# Nanobody variants against the Mlr3986 protein

The nanobody covered a helical stretch of Mlr3986, a protein from Bacillota, along with the neighboring strands and loops. This surface mixed charged and polar side chains with hydrophobic ones.

Target sequence: MFDEFDDKEITKNQDGSFTVTTSLPEAITTYFQASNSYDSNLLAKCFAEDAILYDDGQNYHGPSAIKAHIIVANNDLLVKTDITNAIEKNSEMVITATLSGNFDGSPVALDYYFTMKDQKIVMLKIILAGD

Starting nanobody: EVQLLESGGGEVQPGGSLRLSCAASGFTLGSHHMSWYRQAPGKQREWVSVIYKSGGTDYAESVKGRFTISRDNAKNTLYLQMSSLRAEDTAVYYCAKAAGITFLHKSYWGQGTLVTVKP

This is the structural model for those sequences.
């Protein structure tokens, strides 16, 4: 299954955006795997030591704060995250994912803006999709 | 419904110790991940520690080895044992229920308890 996505493809969507359907950086793939398995140690390994997560006006500095923020609610709410689109834009990887779970407003679509450095996530911004 | 009430703050000398408490009502504390945050004057609120429902714990690097998070599920109470306190630990301390990705749920916070470490 994963071997089918080993090359970059750029697809122009009907809305004029472009989709990169080839392999994602390993740290991003691992991020979503760890998020869906609620594996906080694996999640932390995706991030650089100086990484910053931005979520709704709050900053979370370093892998320990980031993993705690991401994992703390996901397990309680049984959150499942499904990637629906991936675009490389301005040196960022922009992932759109649908999150479903035991929360009001499920399902919700979020955009994840990943900035990579040395094969680690150095910055992640999470916002509502289409913002 | 969900309420969190922090207590145990106060003034302390450098090197001193304090134990903070967070009384929870409206939910079973031991069935959720619970966190401590702090906010110093003029700074953003920062994460301090988490206890997972499994009982595992994690700490911000700045407090690791000095602070211990714990809970008493029978009393529905979260604790933060602070030792070797420094001036930079001066802040209002908050406990929080399930402070995950904002767009997924409403976060619940207490009113906070002030810890002052004298210079």
């Amino acid at each position: 299954m994963f071997d089918e996505f080993d090359d970059k493809e750029i697809t122009k969507n009907q809305d004029g955006s472009f989709t990169v359907t080839t392999s994602l950086p390993e740290a991003i793939t691992t991020y979503f795997q760890a998020s869906n398995s609620y594996d906080s140690n694996l999640l932390a390994k995706c991030f650089a030591e100086d990484a910053i997560l931005y979520d709704d006006g709050q900053n979370y500095h370093g892998p320990s704060a980031i993993k705690a923020h991401i994992i703390v609610a996901n397990n309680d709410l049984l959150v499942k995250t499904d990637i629906t689109n991936a675009i490389e834009k301005n040196s960022e990887m922009v992932i759109t994912a649908t999150l479903s779970g035991n929360f009001d407003g499920s399902p919700v679509a979020l955009d994840y803006y990943f900035t990579m450095k040395d094969q680690k996530i150095v910055m992640l911004k999470i916002i509502l999709a289409g913002d | 419904e969900v309420q969190l009430l922090e207590s145990g703050g106060g003034e302390v000398q450098p090197g001193g110790s304090l134990r903070l408490s967070c009384a929870a009502s409206g939910f079973t504390l031991g069935s959720h991940h619970m966190s401590w945050y702090r906010q110093a004057p003029g700074k953003q609120r920062e994460w301090v520690s988490v206890i997972y429902k499994s009982g595992g714990t994690d700490y911000a690097e700045s407090v690791k080895g000095r602070f211990t998070i714990s809970r008493d599920n029978a009393k529905n109470t979260l604790y933060l044992q602070m030792s070797s306190l420094r001036a930079e630990d001066t802040a209002v301390y908050y406990c929080a229920k399930a402070a995950g990705i904002t767009f997924l749920h409403k976060s619940y916070w207490g009113q906070g308890t002030l810890v002052t470490v004298k210079p």

All structures and binding effects described here were computed, and none was measured. Numbering is sequential along each chain and follows no antibody scheme. Each round was compared with the baseline, the best design up to that point.

## Round 1: A to G at position 98, G to S at 100, I to Y at 101

The thing to know about these CDR3 changes is that together they greatly strengthened the predicted interaction. Binder S100 hydrogen-bonded to target D56, whereas the glycine backbone had bonded to target H69. Binder I101 had rested against target I70 and I126; the tyrosine lay against H69 and A73 and hydrogen-bonded to the A73 backbone. Position 98 gave up a marginal contact with target V72.

Nearby, binder T102 gained a hydrogen bond to the backbone of target I126. The new polar contacts may have anchored the loop, although no single change could be credited. This variant became the baseline.

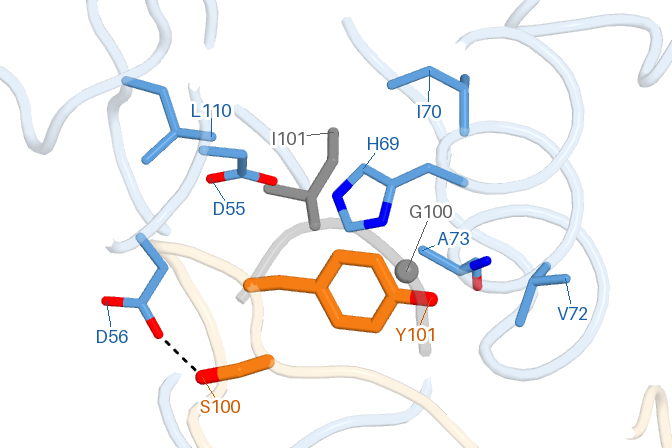
I to Y at position 101 and G to S at 100 near target D56, H69 and A73, with old side chains gray, new ones orange and target residues blue. The close-ups each come from a single predicted structure, whose polar contacts are dashed; the text goes by what most predictions agree on, which may be fewer bonds.

## Round 2: Y to R at position 52

Taken on its own, this CDR2 change appeared to strongly disfavor predicted binding. Binder Y52 had covered A68 and I71 on the target helix, and the arginine variant could not be placed reliably. A flexible, charged side chain was probably a poor substitute for a ring on that nonpolar patch, and tyrosine stayed.

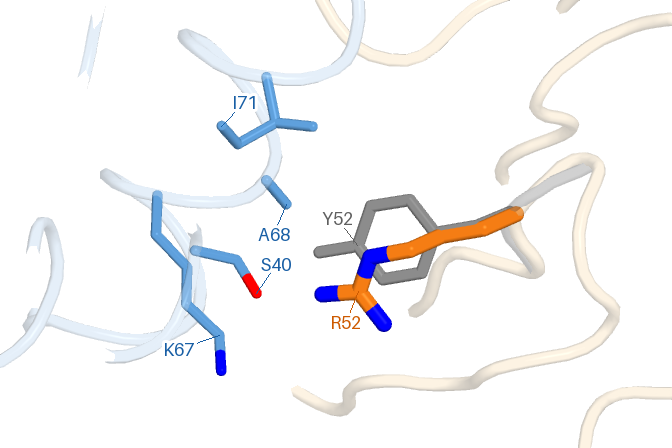
Y to R at position 52, laid onto the baseline pose beside target K67, A68 and I71.

## Round 3: D to E at position 58

When glutamate was introduced at this CDR2 position, modelled binding was much weakened. Binder D58 had formed a salt bridge with target K67. The variant kept the charge yet had no dependable pose, suggesting that side-chain length mattered too. Aspartate was retained.

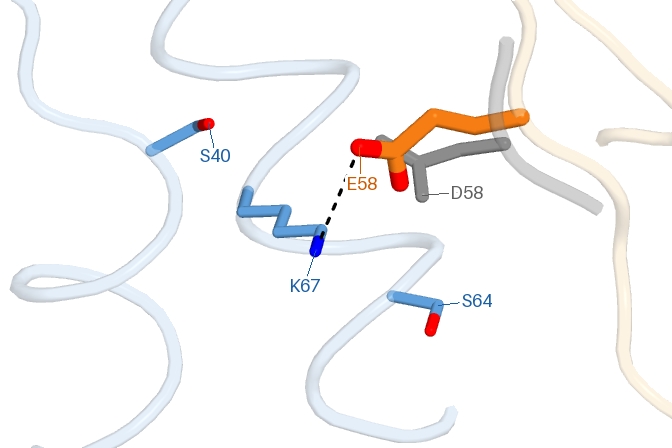
D to E at position 58, with target S40, S64 and K67.

## Round 4: K to Y at position 53

This CDR2 change sharply weakened the predicted interaction and was dropped. Binder K53 had paired with the negative charge of target D76, while tyrosine only grazed target N75. Losing the salt bridge was the likeliest cost, although some CDR3 contacts also shifted.

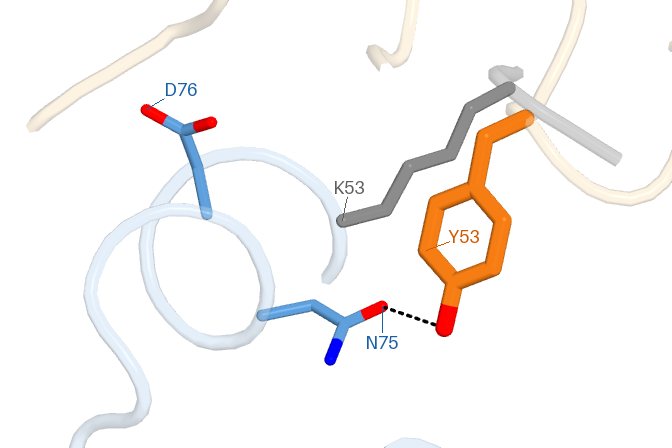
K to Y at position 53, with target N75 and D76.

## Round 5: H to L at position 105

By itself, leucine at this CDR3 position was computed to disfavor binding heavily, so histidine stayed. Binder H105 had made no consistent contact in this baseline, yet the variant's placement became uncertain. The contacts did not explain the result.

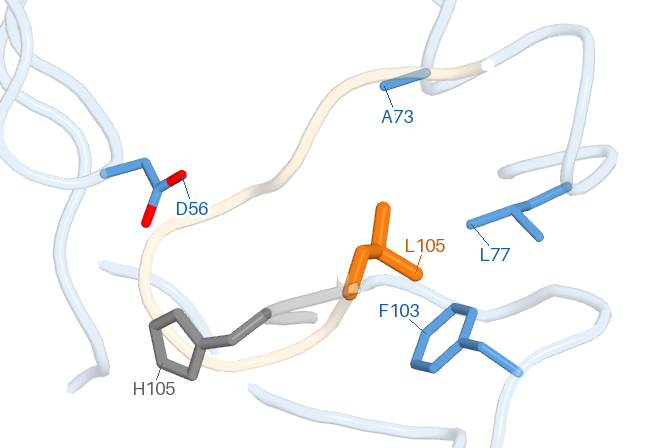
H to L at position 105, with target A73, L77 and F103.

## Round 6: D to H at position 58, S to I at 100, T to A at 102

When these changes entered the baseline, predicted binding fell steeply, and none was kept. Binder D58 had paired with target K67, and binder S100 had bonded to target D56. Binder T102 had hydrogen-bonded to target D55 and the backbones of D56 and I126. Removing the charge and both hydroxyls plausibly explained why no clear pose emerged, but their effects could not be separated.

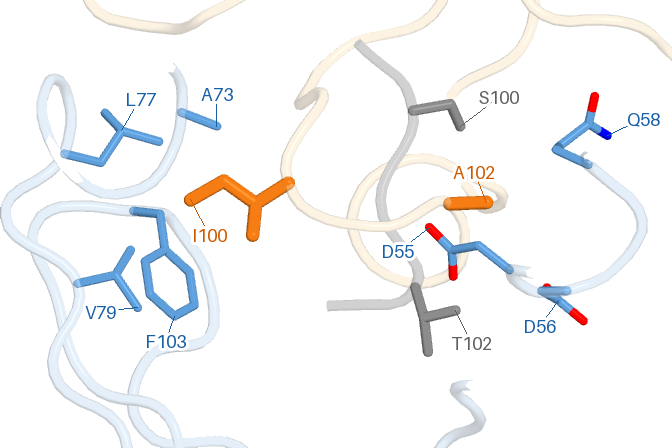
T to A at position 102 and S to I at 100, with target D55, D56 and Q58.

## Round 7: Y to K at position 52, K to S at 53, L to W at 104

The main point about this combination is that it greatly weakened the modelled interaction. In the baseline, binder Y52 had touched target A68 and I71, binder K53 had paired with target D76, and binder L104 had met target L77. The variant lacked a trustworthy pose and was set aside. Both CDR2 positions had already proved sensitive, so the tryptophan was not necessarily responsible.

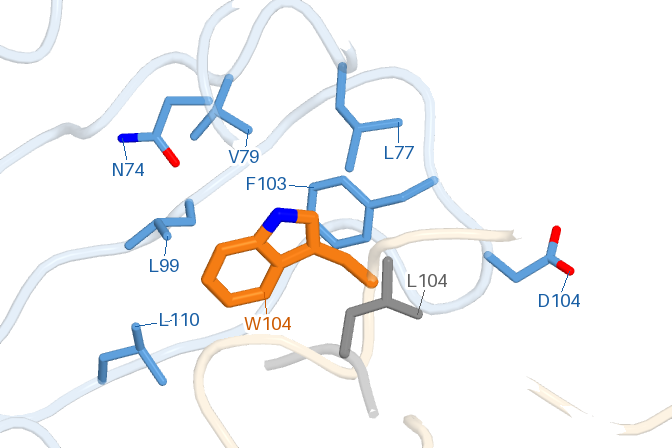
L to W at position 104, with target L77, V79, L99 and F103.

## Round 8: A to L at position 99

Taken alone, this CDR3 change appeared highly unfavorable for predicted binding. Binder A99 had only brushed target H69, and with leucine the nanobody had no well-defined placement. There may have been too little room beside the helix for a branched side chain. Alanine remained.

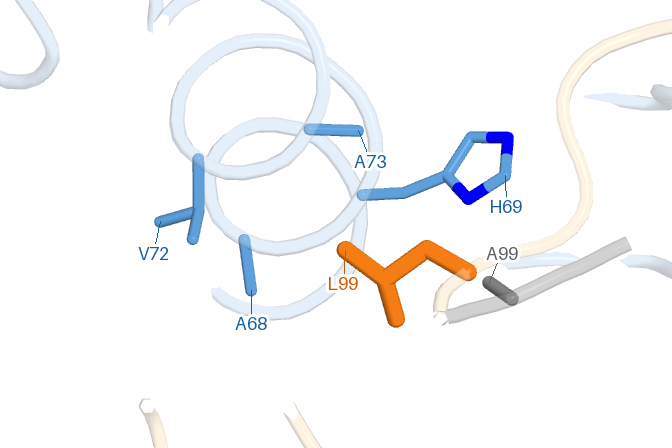
A to L at position 99, with target A68, H69, V72 and A73.

## Round 9: H to Y at position 105

With tyrosine in place of histidine, computed binding was far weaker, and the baseline stood. Binder Y105 reached target L77, where histidine had held no stable contact, while binder Y101 lost its packing against target H69. That exchange did not clearly account for so large a drop.

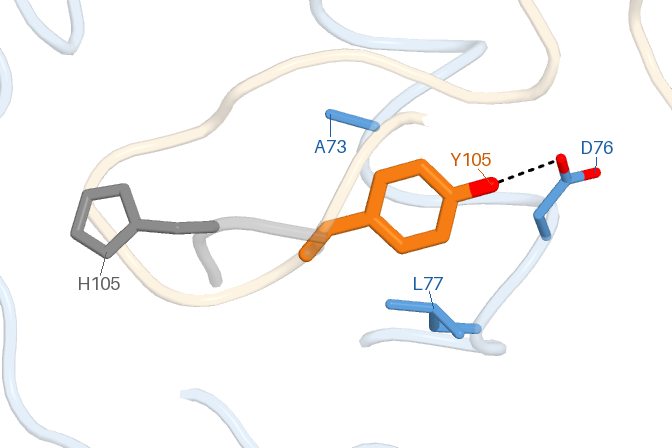
H to Y at position 105 near target A73, D76 and L77, with the old binder laid onto the new pose.

## Round 10: F to G at position 103

The thing to know about this CDR3 change is that it strengthened the predicted interaction. Binder F103 had sat among the target's hydrophobic L77, L99, F103, V108 and L110, whereas glycine merely skimmed target D56. Binder T102 gained packing against target I126 but lost hydrogen bonds to D55 and the I126 backbone.

With so much contact given up, the improvement had no obvious source. Glycine may have let the loop adopt a less strained shape. It was carried into the new baseline.

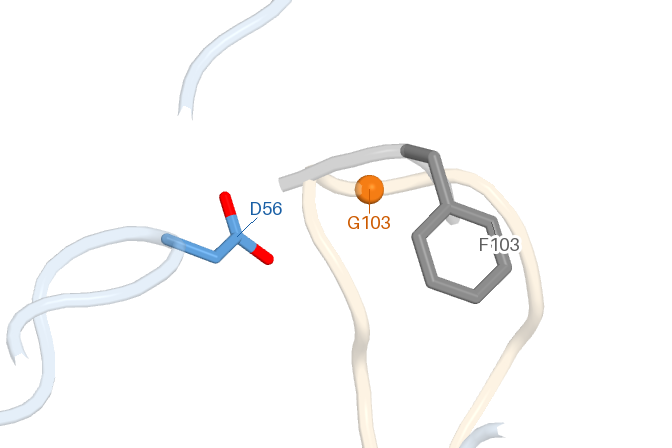
F to G at position 103 near target D56, with the old binder laid onto the new pose.

## Round 11: V to L at position 50, D to E at 58, H to I at 105

Taken together, these changes were predicted to disfavor binding strongly, and none was adopted. Binder L50 kept valine's contact with target A68 and added V72, while binder E58 preserved the salt bridge to target K67. Binder H105 had by now formed a hydrogen bond to the backbone of target A73; isoleucine lost it and lay against target L77 and F103.

The salt bridge from binder K53 to target D76 also disappeared. The added nonpolar contact apparently did not repay the polar losses.

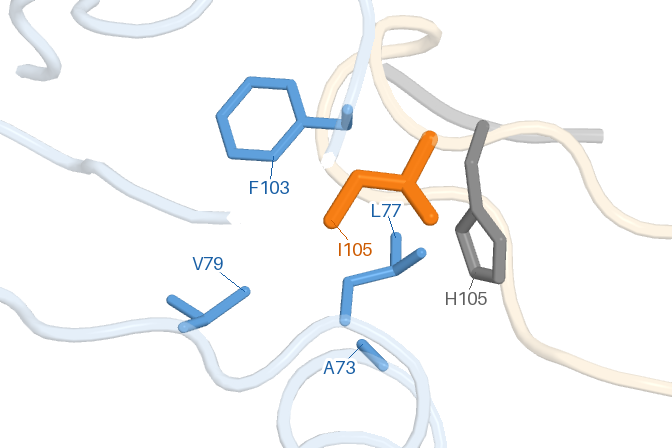
H to I at position 105, with target A73, L77 and F103.

## Round 12: G to D at position 98, G to D at 103, L to W at 104

When these CDR3 changes were introduced, modelled binding was greatly weakened. The nanobody shifted on the target, and binder S100 lost its hydrogen bond to target D56. Binder D98 pressed against target V72, binder D103 found no lasting partner, and binder W104 kept target V108 but lost target F103.

Adding acids near an already acidic surface may have hurt, as may the loss of glycine flexibility or the bulkier ring. The baseline was unchanged.

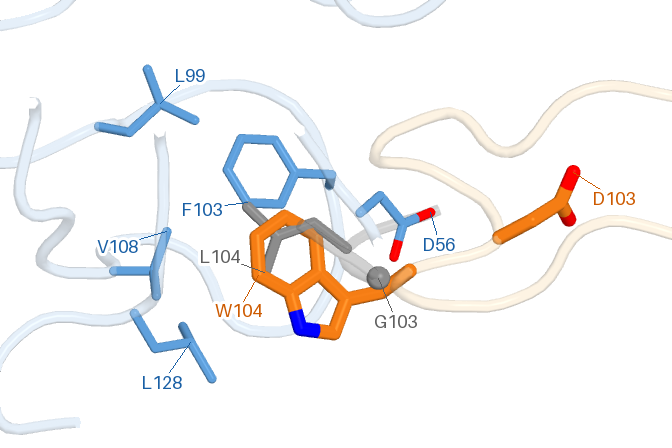
L to W at position 104 and G to D at 103, with target D56, F103 and V108.

## Round 13: D to Y at position 58

This change severely weakened the predicted interaction. Binder D58 had lain against target K67 in a salt bridge that neutral tyrosine could not form, and the variant's pose was unresolved. Considered with the glutamate and histidine variants, this suggested a need for both negative charge and short reach. Aspartate again stayed.

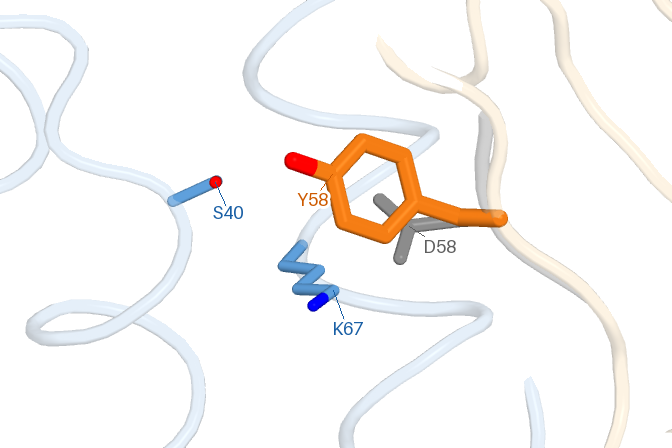
D to Y at position 58, laid onto the baseline pose beside target S40 and K67.

## Round 14: Y to K at position 101

Taken on its own, this CDR3 change appeared to favor predicted binding. Binder Y101 had contacted target A73, L99, L110 and I126 and hydrogen-bonded to Y112. Lysine instead ran along target A73 and N74 and formed a salt bridge with D55.

Next to it, binder T102 recovered hydrogen bonds to target D55 and the backbones of D56 and I126. A slender, positive side chain probably suited this acidic spot and let the threonine settle. The variant became the baseline.

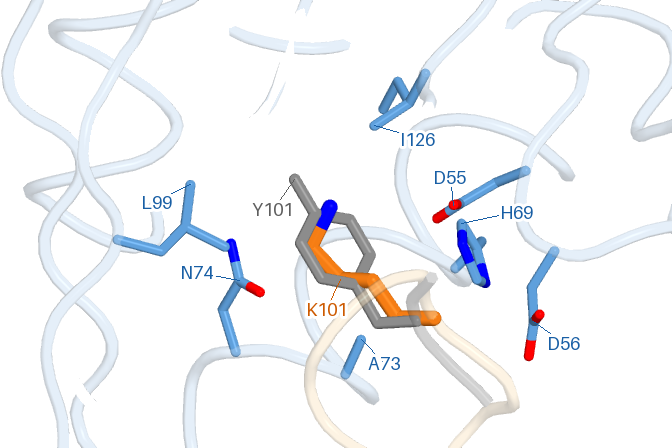
Y to K at position 101, with target D55, A73 and N74.

## Round 15: V to F at position 50

When phenylalanine was placed at this CDR2 position, expected binding dropped sharply. Binder V50 had rested on target A68, and the variant yielded no reliable pose. The ring was probably too large for such a close approach to the helix, so valine was kept.

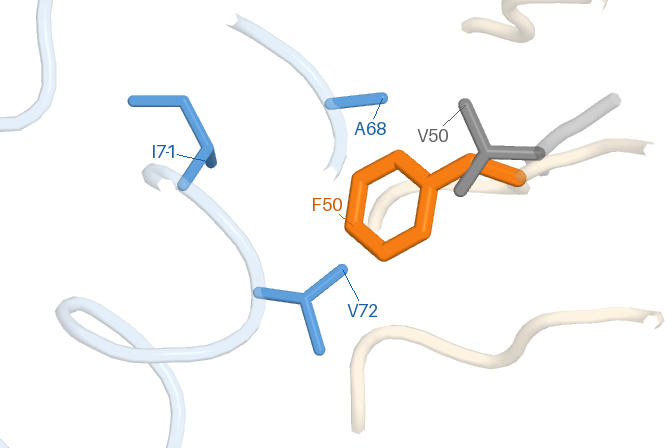
V to F at position 50, with target A68, I71 and V72.

## Round 16: H to M at position 33, K to T at 53, T to R at 102

This set greatly weakened the computed interaction and was not carried forward. Binder H33, in CDR1, had touched target I71 and V72 and hydrogen-bonded to N75. Binder K53 had paired with target D76, and binder T102 had bridged target D55, D56 and I126. The variant could not be positioned with confidence, and disturbing any of these anchors might have been enough.

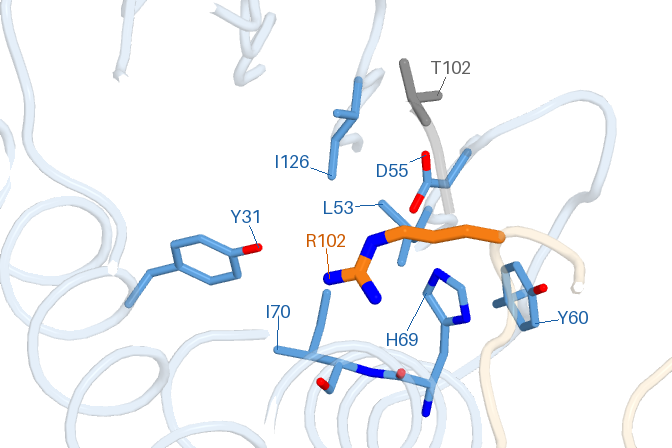
T to R at position 102, laid onto the baseline pose among target D55, H69, I70 and I126.

## The best design overall

The round 14 variant ranked highest, with predicted binding far better than the start. It carried A to G at position 98, G to S at 100, I to K at 101 and F to G at 103, all in CDR3, and its interface was modelled with confidence.

Final nanobody: EVQLLESGGGEVQPGGSLRLSCAASGFTLGSHHMSWYRQAPGKQREWVSVIYKSGGTDYAESVKGRFTISRDNAKNTLYLQMSSLRAEDTAVYYCAKGASKTGLHKSYWGQGTLVTVKP

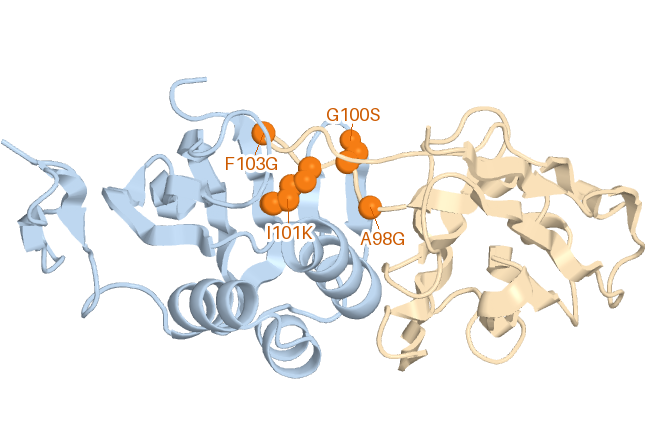
The final complex, with the target pale blue, the binder pale orange and side chains that differ from the start as orange spheres.

## What this target wants from a binder

At target D55 and D56, the predictions favored a positive side chain at binder position 101, flanked by small hydroxyl-bearing residues at 100 and 102. They preferred small residues at binder positions 99 and 103, while binder L104 supplied hydrophobic contact with target V79 and F103. Binder positions 33, 98, 100, 102 and 104 were changed only in combinations, so their individual needs remained less certain.

Along the helix, the predictions favored nonpolar contact between salt bridges. Binder D58 met target K67 at one end, and binder K53 met target D76 at the other. Between them, the binder's compact V50 and the rings of Y52 and H33 covered target A68, I71 and V72. Binder framework residues Q44, R45 and W47 also made contact but were never varied.

The changes to avoid, according to the predictions, were added bulk at binder positions 50 and 99, a positive charge at 52, loss of the lysine at 53, and replacement of D58, even by glutamate. Hydrophobic substitutes for binder H105 also fared poorly, including those that added packing against the target.